Fitting a nanobody to an Htaa domain-containing protein

This site on an Htaa domain-containing protein from Actinomycetes posed a mixed chemical problem. Its loops put aromatic and aliphatic side chains beside polar amides, so a binder had to cover greasy surface while satisfying the hydrogen-bonding groups it buried. All structures and outcomes here came from computational prediction, and none was confirmed by experiment.

Target: MSATEPLLGLRWGIKATFLTYIARMPDGQGSVSGGAQPAENDEFVFEPDPSAAVPEGVDGFWAFRGDVRFQGHFGLLYVRIADPHVVLRGTEAELNVVEPFESETKPRIPLVRFTPRPGAAPPGLQTWEAADVRLLAEGAGLFNNVYSVGEPFEPLSITLPATSQTG

Starting nanobody: QVQLVESGGGLVQAGGSLRLSCAASGFTVNNHTVGWYRQAPGKQRELVAAITPLGWTNYADFVKGRFTISRGNAKNTVYLQMNSLSVEDTAVYYCATLLFSKDTEIYETYWGQGTQVTVSS

Predicted complex (target, then binder):
């Protein structure tokens, strides 16, 4: 039953080489909570958040909940990917996240960009996919400037009920 | 080539204040996470505070609002303002940064030499 019922939300591996590095460290730690859950192939699924307000002036919007955190190197390395929102303008989408140490009072951080394409989906669902996911300038700071602007990140997919208009 | 030099430690009475400085060379403090750590005799080295490239700060629970980490971009220096000091704050204080080596694909932690802070009752 569960293998034939896809999880709704944003499915994303974020950056596989980073996750592998965290897993190899003696003091590497990670957590997944708040509407995110681990999935196969070292990916995460962030559940849909239908309560999020749609931003003004966008061509599409998908909001998700969940909190994925990584740390190591005695606390010098800390990365938090939380409550991703996807904003579509034209054909280009931006995925943005909550600031690592704050939630509602600060501007969200643009993390990656991609061009979503329709994917295959079971009846009653719709799926978008992106193979070419690229790091944005503010997202580089989230990863301690280890990766350059434009660095390829893992592919992602979004699965939602087919009746959603903006996400 | 990467170098971190702490200064500003010393002897201070309980309730007093000190400002520690961490002068960096070989990298730009704005582009990397820089942290302050401390190690008391017989204890493990522990995080005190860190500042990220985006300017966000993180503090250990024991700080309780008494310390502030900041940076001076023109001087390539990170500071730790320590107020309301108590005997439990007596330790060697180190600054550290995390740099990524593309050649080895490993983060490397670079430490300063440390500066002694002694709080007398």

Numbering is sequential along each chain and follows no antibody scheme. In the starting model, all three CDRs met the target, while framework residues Tyr37 and Trp111 lay against target Phe74.

1. The first mutant combined G35M in CDR1 with L54H in CDR2. Gly35 had grazed target Leu76, and Leu54 had rested on target Gly141. Predicted affinity fell relative to the start. No reliable binding arrangement emerged, and neither edit could be blamed individually.

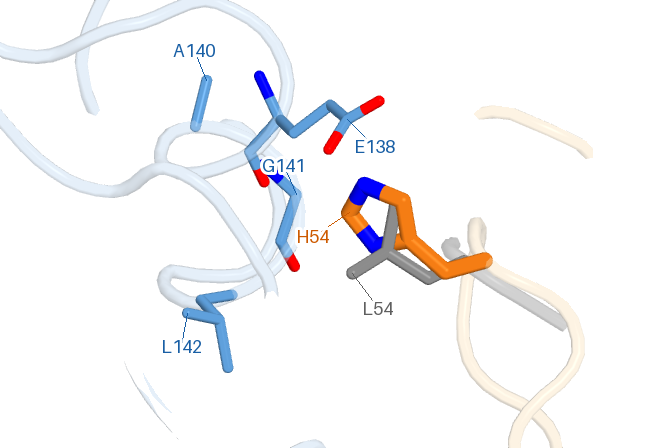
L54H is overlaid on the earlier pose near target Gly141 and Leu142, with the old side chain gray, the new one orange and target residues blue. The close-ups each come from a single predicted structure, whose polar contacts are dashed; the description keeps to bonds found in a majority of the models.

2. Next came N31G, L54W and Y107R. Asn31 and Tyr107 had made backbone hydrogen bonds to target Asn145 and Tyr21, respectively. Tyr107 also touched target His73, Leu77 and Val146, while Leu54 covered target Gly141. This mutant lost predicted affinity, and its placement was too uncertain to explain why.

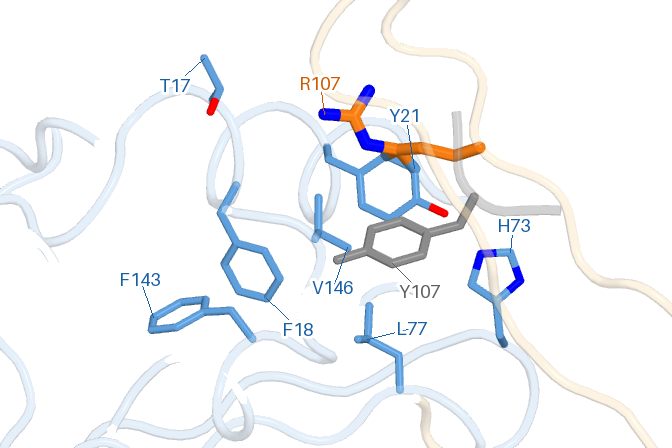
Y107R is shown among target Tyr21, His73, Leu77 and Val146.

3. G35M was paired with E105L and I106Y in CDR3. Gly35 had skimmed target Leu76, while Ile106 leaned on target Tyr21, which Glu105 only brushed. Predicted affinity fell, leaving no dependable pose. Both mutants containing Met35 had lost ground, which suggested crowding, though that edit was never isolated.

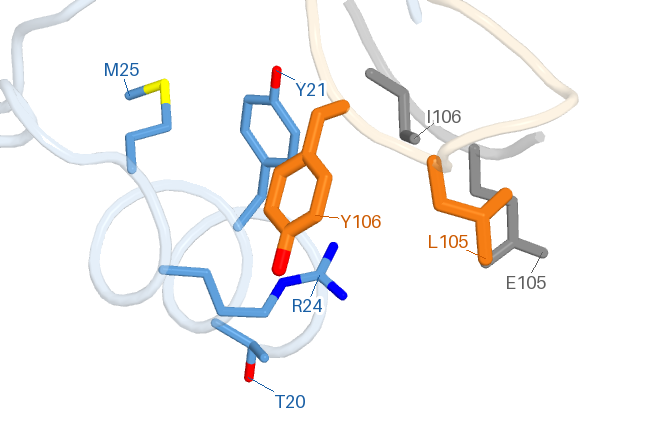
I106Y and E105L are overlaid on the earlier pose near target Tyr21 and Arg24.

4. G35Y and T97W enlarged two residues at the edge of target Leu76. Alongside them, W56N removed a ring that hydrogen-bonded to target Glu99 and touched Pro100, Phe101, Ile109 and Leu142. Predicted affinity dropped. The model could not settle the complex, so overfilling the space near Leu76 was only one possible cause.

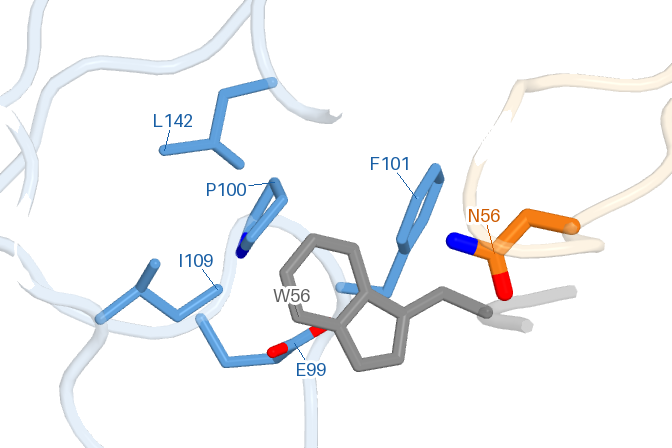
W56N appears beside target Glu99, Pro100 and Phe101.

5. Y107Q alone replaced the CDR3 ring lying against target Tyr21, His73, Leu77 and Val146. Predicted affinity rose sharply, making this the best design so far. Gln107 kept the Tyr21 and Val146 contacts, added a backbone hydrogen bond to His73, and hydrogen-bonded to target Asn144. A slimmer, flexible side chain probably suited this partly polar pocket better.

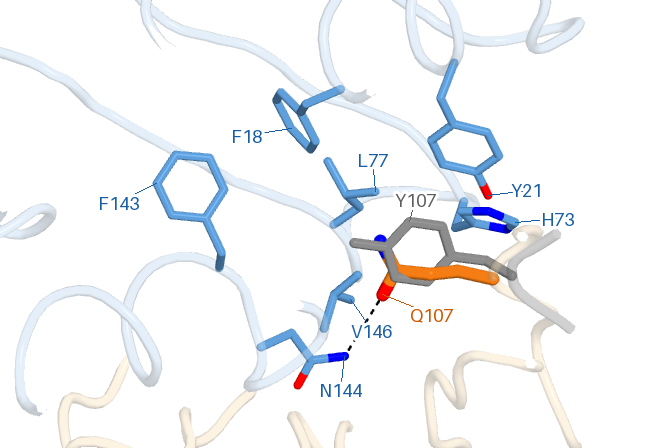
Y107Q is shown with target Tyr21, His73, Asn144 and Val146.

6. The Gln107 design then received P53A, T57P and Q107M. Pro53 had touched target Asn144, Gln107 had hydrogen-bonded to it, and Thr57 had grazed target Phe101. Predicted affinity held about level, and the edits were not kept. Ala53 met target Gly141, Pro57 stayed peripheral, and Met107 made tyrosine's former contacts. Flexible packing may have substituted for glutamine's hydrogen bonds, unless the other edits masked a loss.

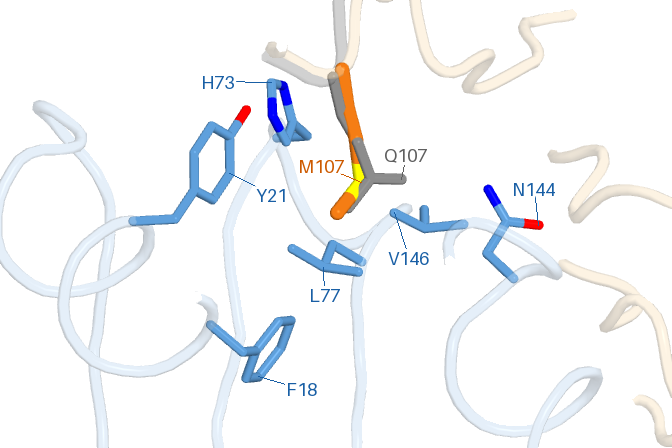
Q107M appears among target Tyr21, His73, Leu77 and Val146.

7. V34I and T109K changed a valine that scarcely reached target Leu76 and a threonine hydrogen-bonded to target His73. A steep fall in predicted affinity followed. Ile34 remained marginal, while Lys109 bonded to the His73 backbone and lay against His73 and Leu76. These contacts did not explain the loss.

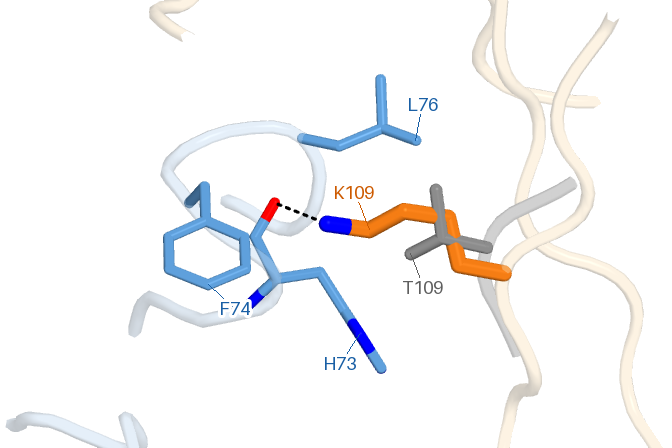
T109K is shown near target His73, Phe74 and Leu76.

8. T97D put a carboxylate where threonine had lightly touched target Leu76. Predicted affinity fell sharply. There was no trustworthy pose to inspect, but burying a charge near leucine was a plausible cost.

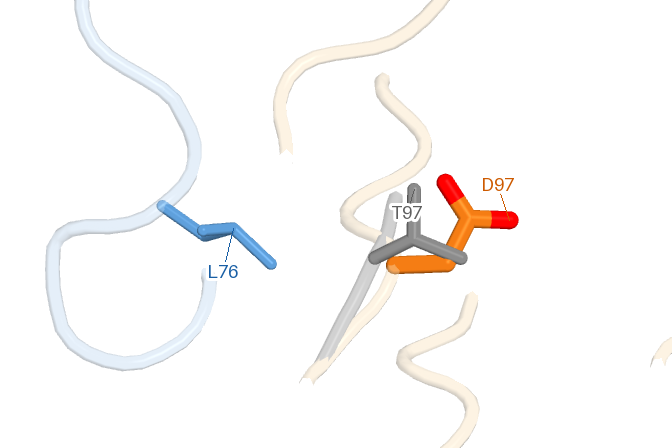
T97D is overlaid on the earlier pose beside target Leu76.

9. L54F and Q107T altered the leucine on target Gly141 and the glutamine bonded to target Tyr21, His73 and Asn144. Predicted affinity was far lower, and the binder could not be placed confidently. Threonine may have been too short for the pocket, or phenylalanine too bulky at its own site.

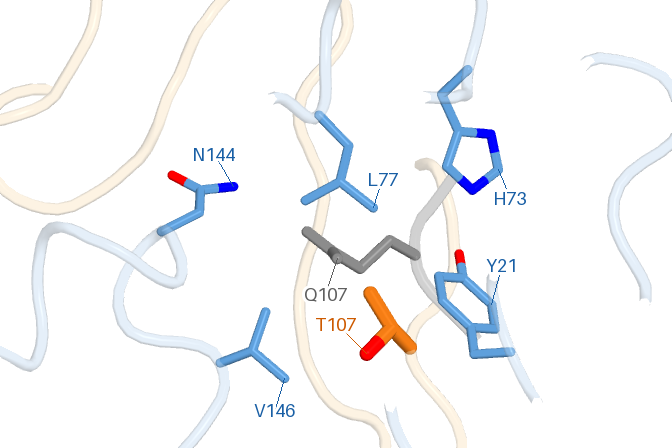
Q107T appears with target Tyr21, His73 and Asn144.

10. T97S trimmed a methyl group from the threonine bordering target Leu76. Predicted affinity fell. Ser97 still only brushed Leu76, while target Ile109 exchanged its contact with binder Trp56 for one with Leu54. Together with T97D, this suggested that threonine helped support the base of CDR3.

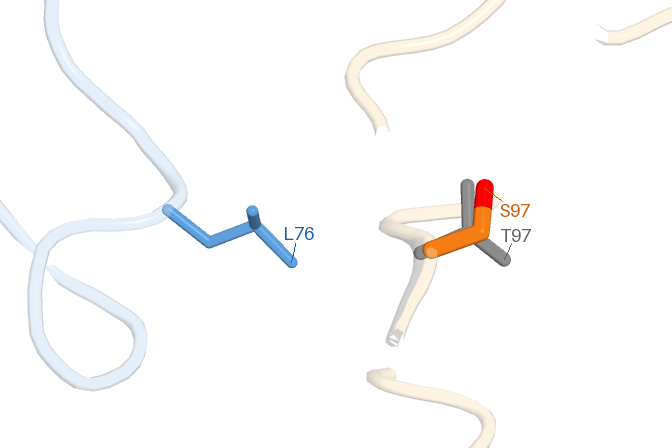
T97S is shown beside target Leu76.

11. Q107F put a ring in place of the amide bonded to target Asn144. The result was a fall in predicted affinity. Phe107 packed much as tyrosine had, without the hydrogen bonds to target His73 and Asn144, supporting the idea that a rigid aromatic fitted less well.

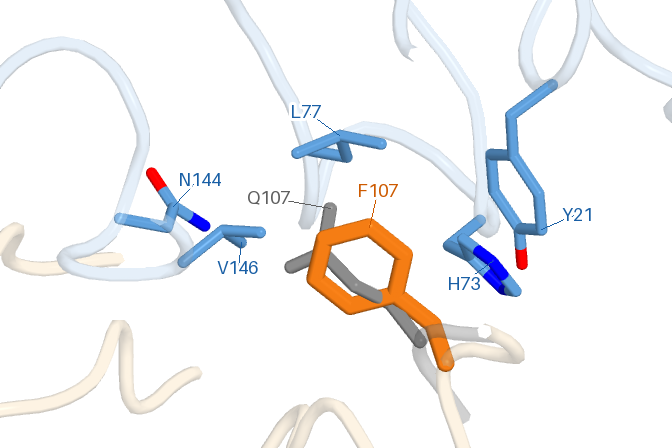
Q107F is shown among target Tyr21, His73 and Asn144.

12. L54R accompanied Q107F, changing the residues that met target Gly141 and Asn144, respectively. Predicted affinity fell heavily, with no credible pose. Because the drop exceeded that for Q107F alone, arginine probably added a penalty, perhaps by bringing charge onto a largely nonpolar patch.

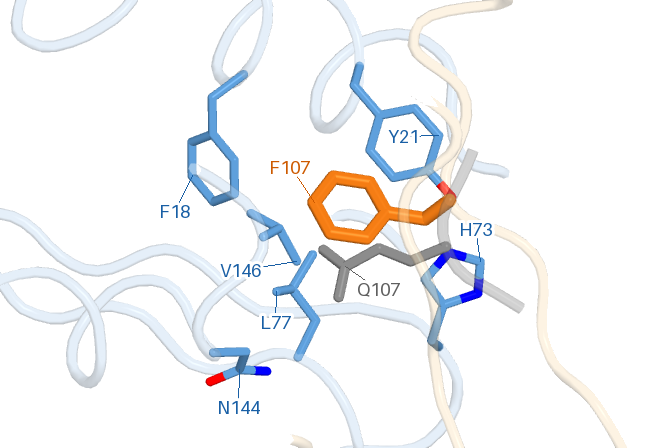
Q107F appears near target Phe18, Tyr21 and Leu77.

13. This mutant carried T33S, L54K and Q107F. Thr33 had touched target Leu76 and, like Gln107, bonded to target Asn144, while Leu54 sat on target Gly141. Predicted affinity dropped steeply. Ser33 and Lys54 gained hydrogen bonds to the backbones of target Leu76 and Glu138, respectively, but Ser33 lost threonine's backbone bond to Asn144 and Phe107 lacked glutamine's bond. A thinner network around Asn144 may have contributed.

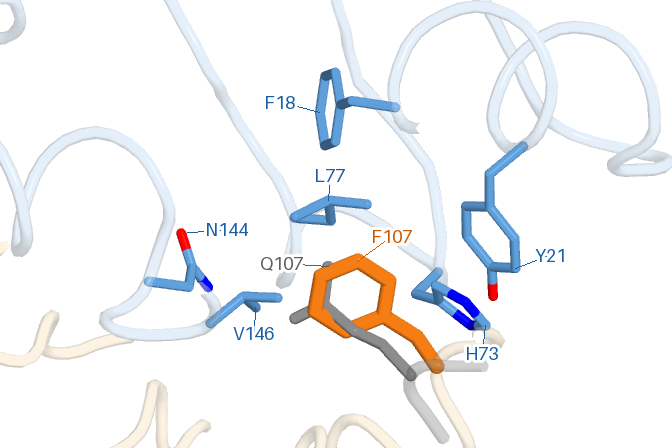
Q107F is drawn with target His73, Asn144 and Val146.

14. L54V and L98I swapped two leucines for beta-branched residues. Leu54 had covered target Gly141, and Leu98 had contacted target His73, Leu76 and Leu77, with a backbone bond to Asn144. The loss of predicted affinity was large, and the pose was unresolved. Since both edits preserved hydrophobicity, shape likely mattered at one or both positions.

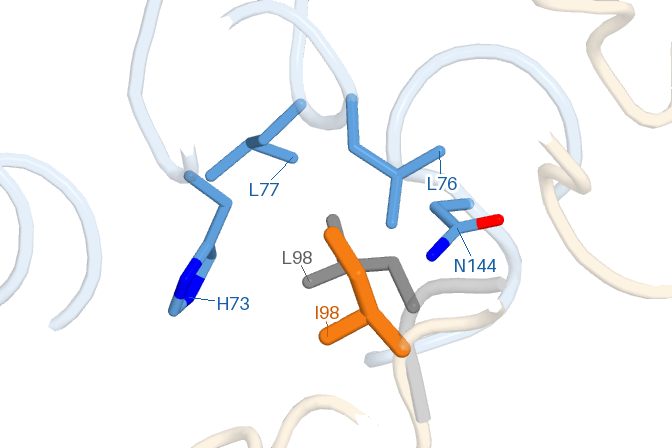
L98I is shown with target His73, Leu76, Leu77 and Asn144.

15. T33Y and P53L enlarged two residues touching target Asn144. Predicted affinity fell a long way. Tyr33 reached the backbones of target Tyr78 and Leu142, and Leu53 spread over target Gly141, Asn144 and Asn145. Threonine's side-chain bond to Asn144 was gone, however, and that loss or crowding may have outweighed the added contacts.

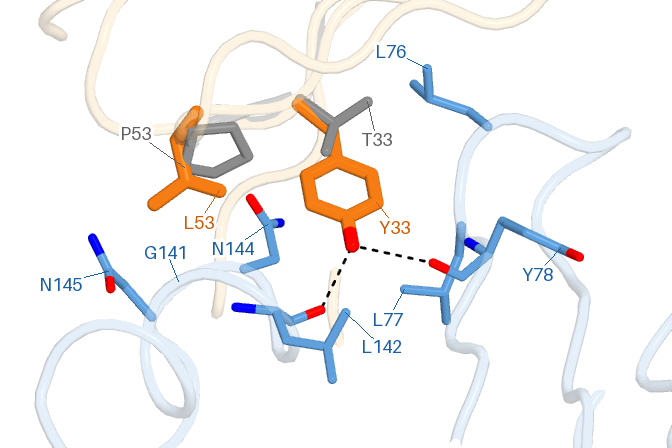
T33Y and P53L appear beside target Tyr78, Leu142 and Asn144.

16. I106T made the residue resting on target Tyr21 smaller and more polar. Predicted affinity was essentially unchanged, and Ile106 stayed. Threonine still touched Tyr21, which apparently did not require a fully hydrophobic partner.

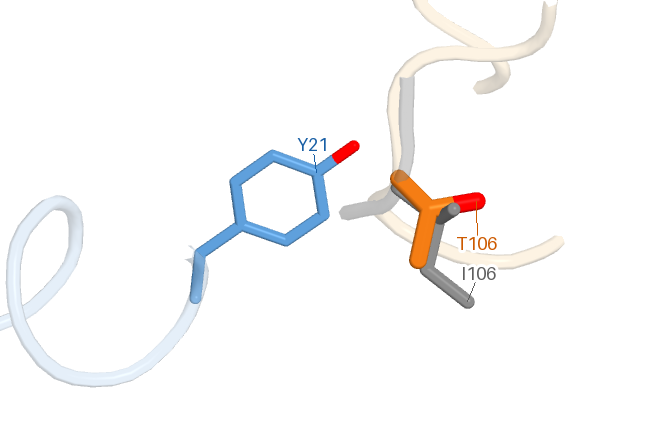
I106T is shown against target Tyr21.

17. H32Y and T52I changed a histidine skimming target Asn144 and a threonine lying on target Phe101. Predicted affinity rose, and both edits joined Gln107 in the best design so far. The new residues kept the same partners, while binder Leu54 gained contacts with target Ile109 and Leu142, and binder Tyr37 regained target Leu76. Closer hydrophobic packing was a likely reason, though neither edit was tested alone.

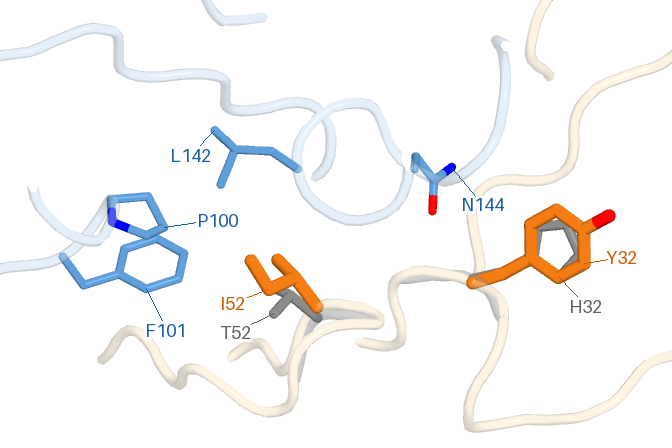
T52I and H32Y are shown with target Phe101, Leu142 and Asn144.

18. That design received I52M, W56S and E108T. Ile52 had touched target Phe101, Trp56 had spanned target Glu99, Pro100, Phe101, Pro107 and Ile109, and Glu108 had grazed target His73. Predicted affinity rose, and all three were kept. Met52 reached Pro100, Phe101 and Leu142, Ser56 hydrogen-bonded to Glu99 while touching Phe101, and Thr108 had no consistent partner. Methionine may have taken over some of tryptophan's packing, but the credit belonged to the combination.

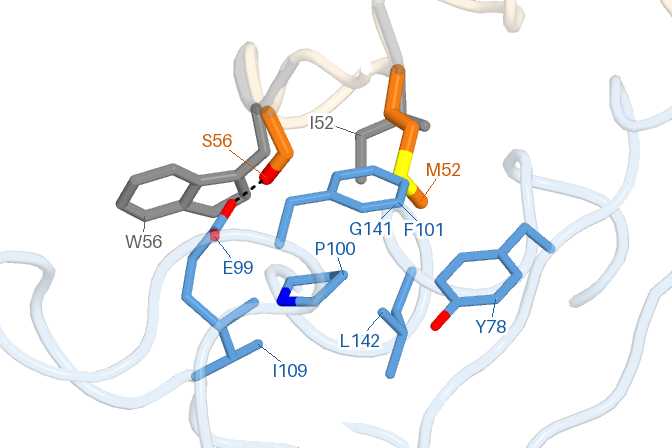
W56S and I52M appear with target Glu99, Pro100, Phe101 and Leu142.

The best design overall carried H32Y, T52M, W56S, Y107Q and E108T, and its predicted affinity was far above the start's, with a confidently modelled interface.

Final nanobody: QVQLVESGGGLVQAGGSLRLSCAASGFTVNNYTVGWYRQAPGKQRELVAAIMPLGSTNYADFVKGRFTISRGNAKNTVYLQMNSLSVEDTAVYYCATLLFSKDTEIQTTYWGQGTQVTVSS

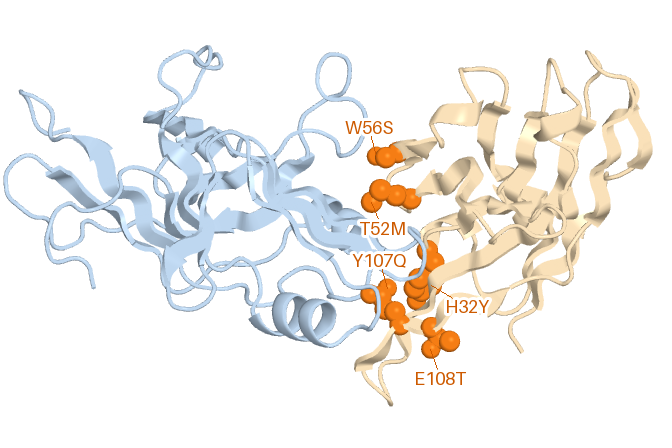
The final complex shows the target in pale blue and the binder in pale orange, with side chains that differ from the start as orange spheres.

For this target, the predictions favored hydrophobic packing around a hydrogen-bonded center. Binder Thr33, Gln107 and the Leu98 backbone held target Asn144, with position 107 best served by a slender, neutral side chain. Binder Tyr37, Leu98, Thr109 and Trp111 covered the target stretch from His73 to Leu77, and either isoleucine or threonine at 106 served against target Tyr21. In CDR2, the preferred combination was aliphatic Met52 and Leu54 around target Leu142, with small, polar Ser56 facing target Glu99. The predictions disfavored aromatic rings at binder position 107 and serine or aspartate at 97. On weaker evidence from combined edits, they also argued against bulk at 33 or 35, lysine at 109, and replacing Leu54 or Leu98.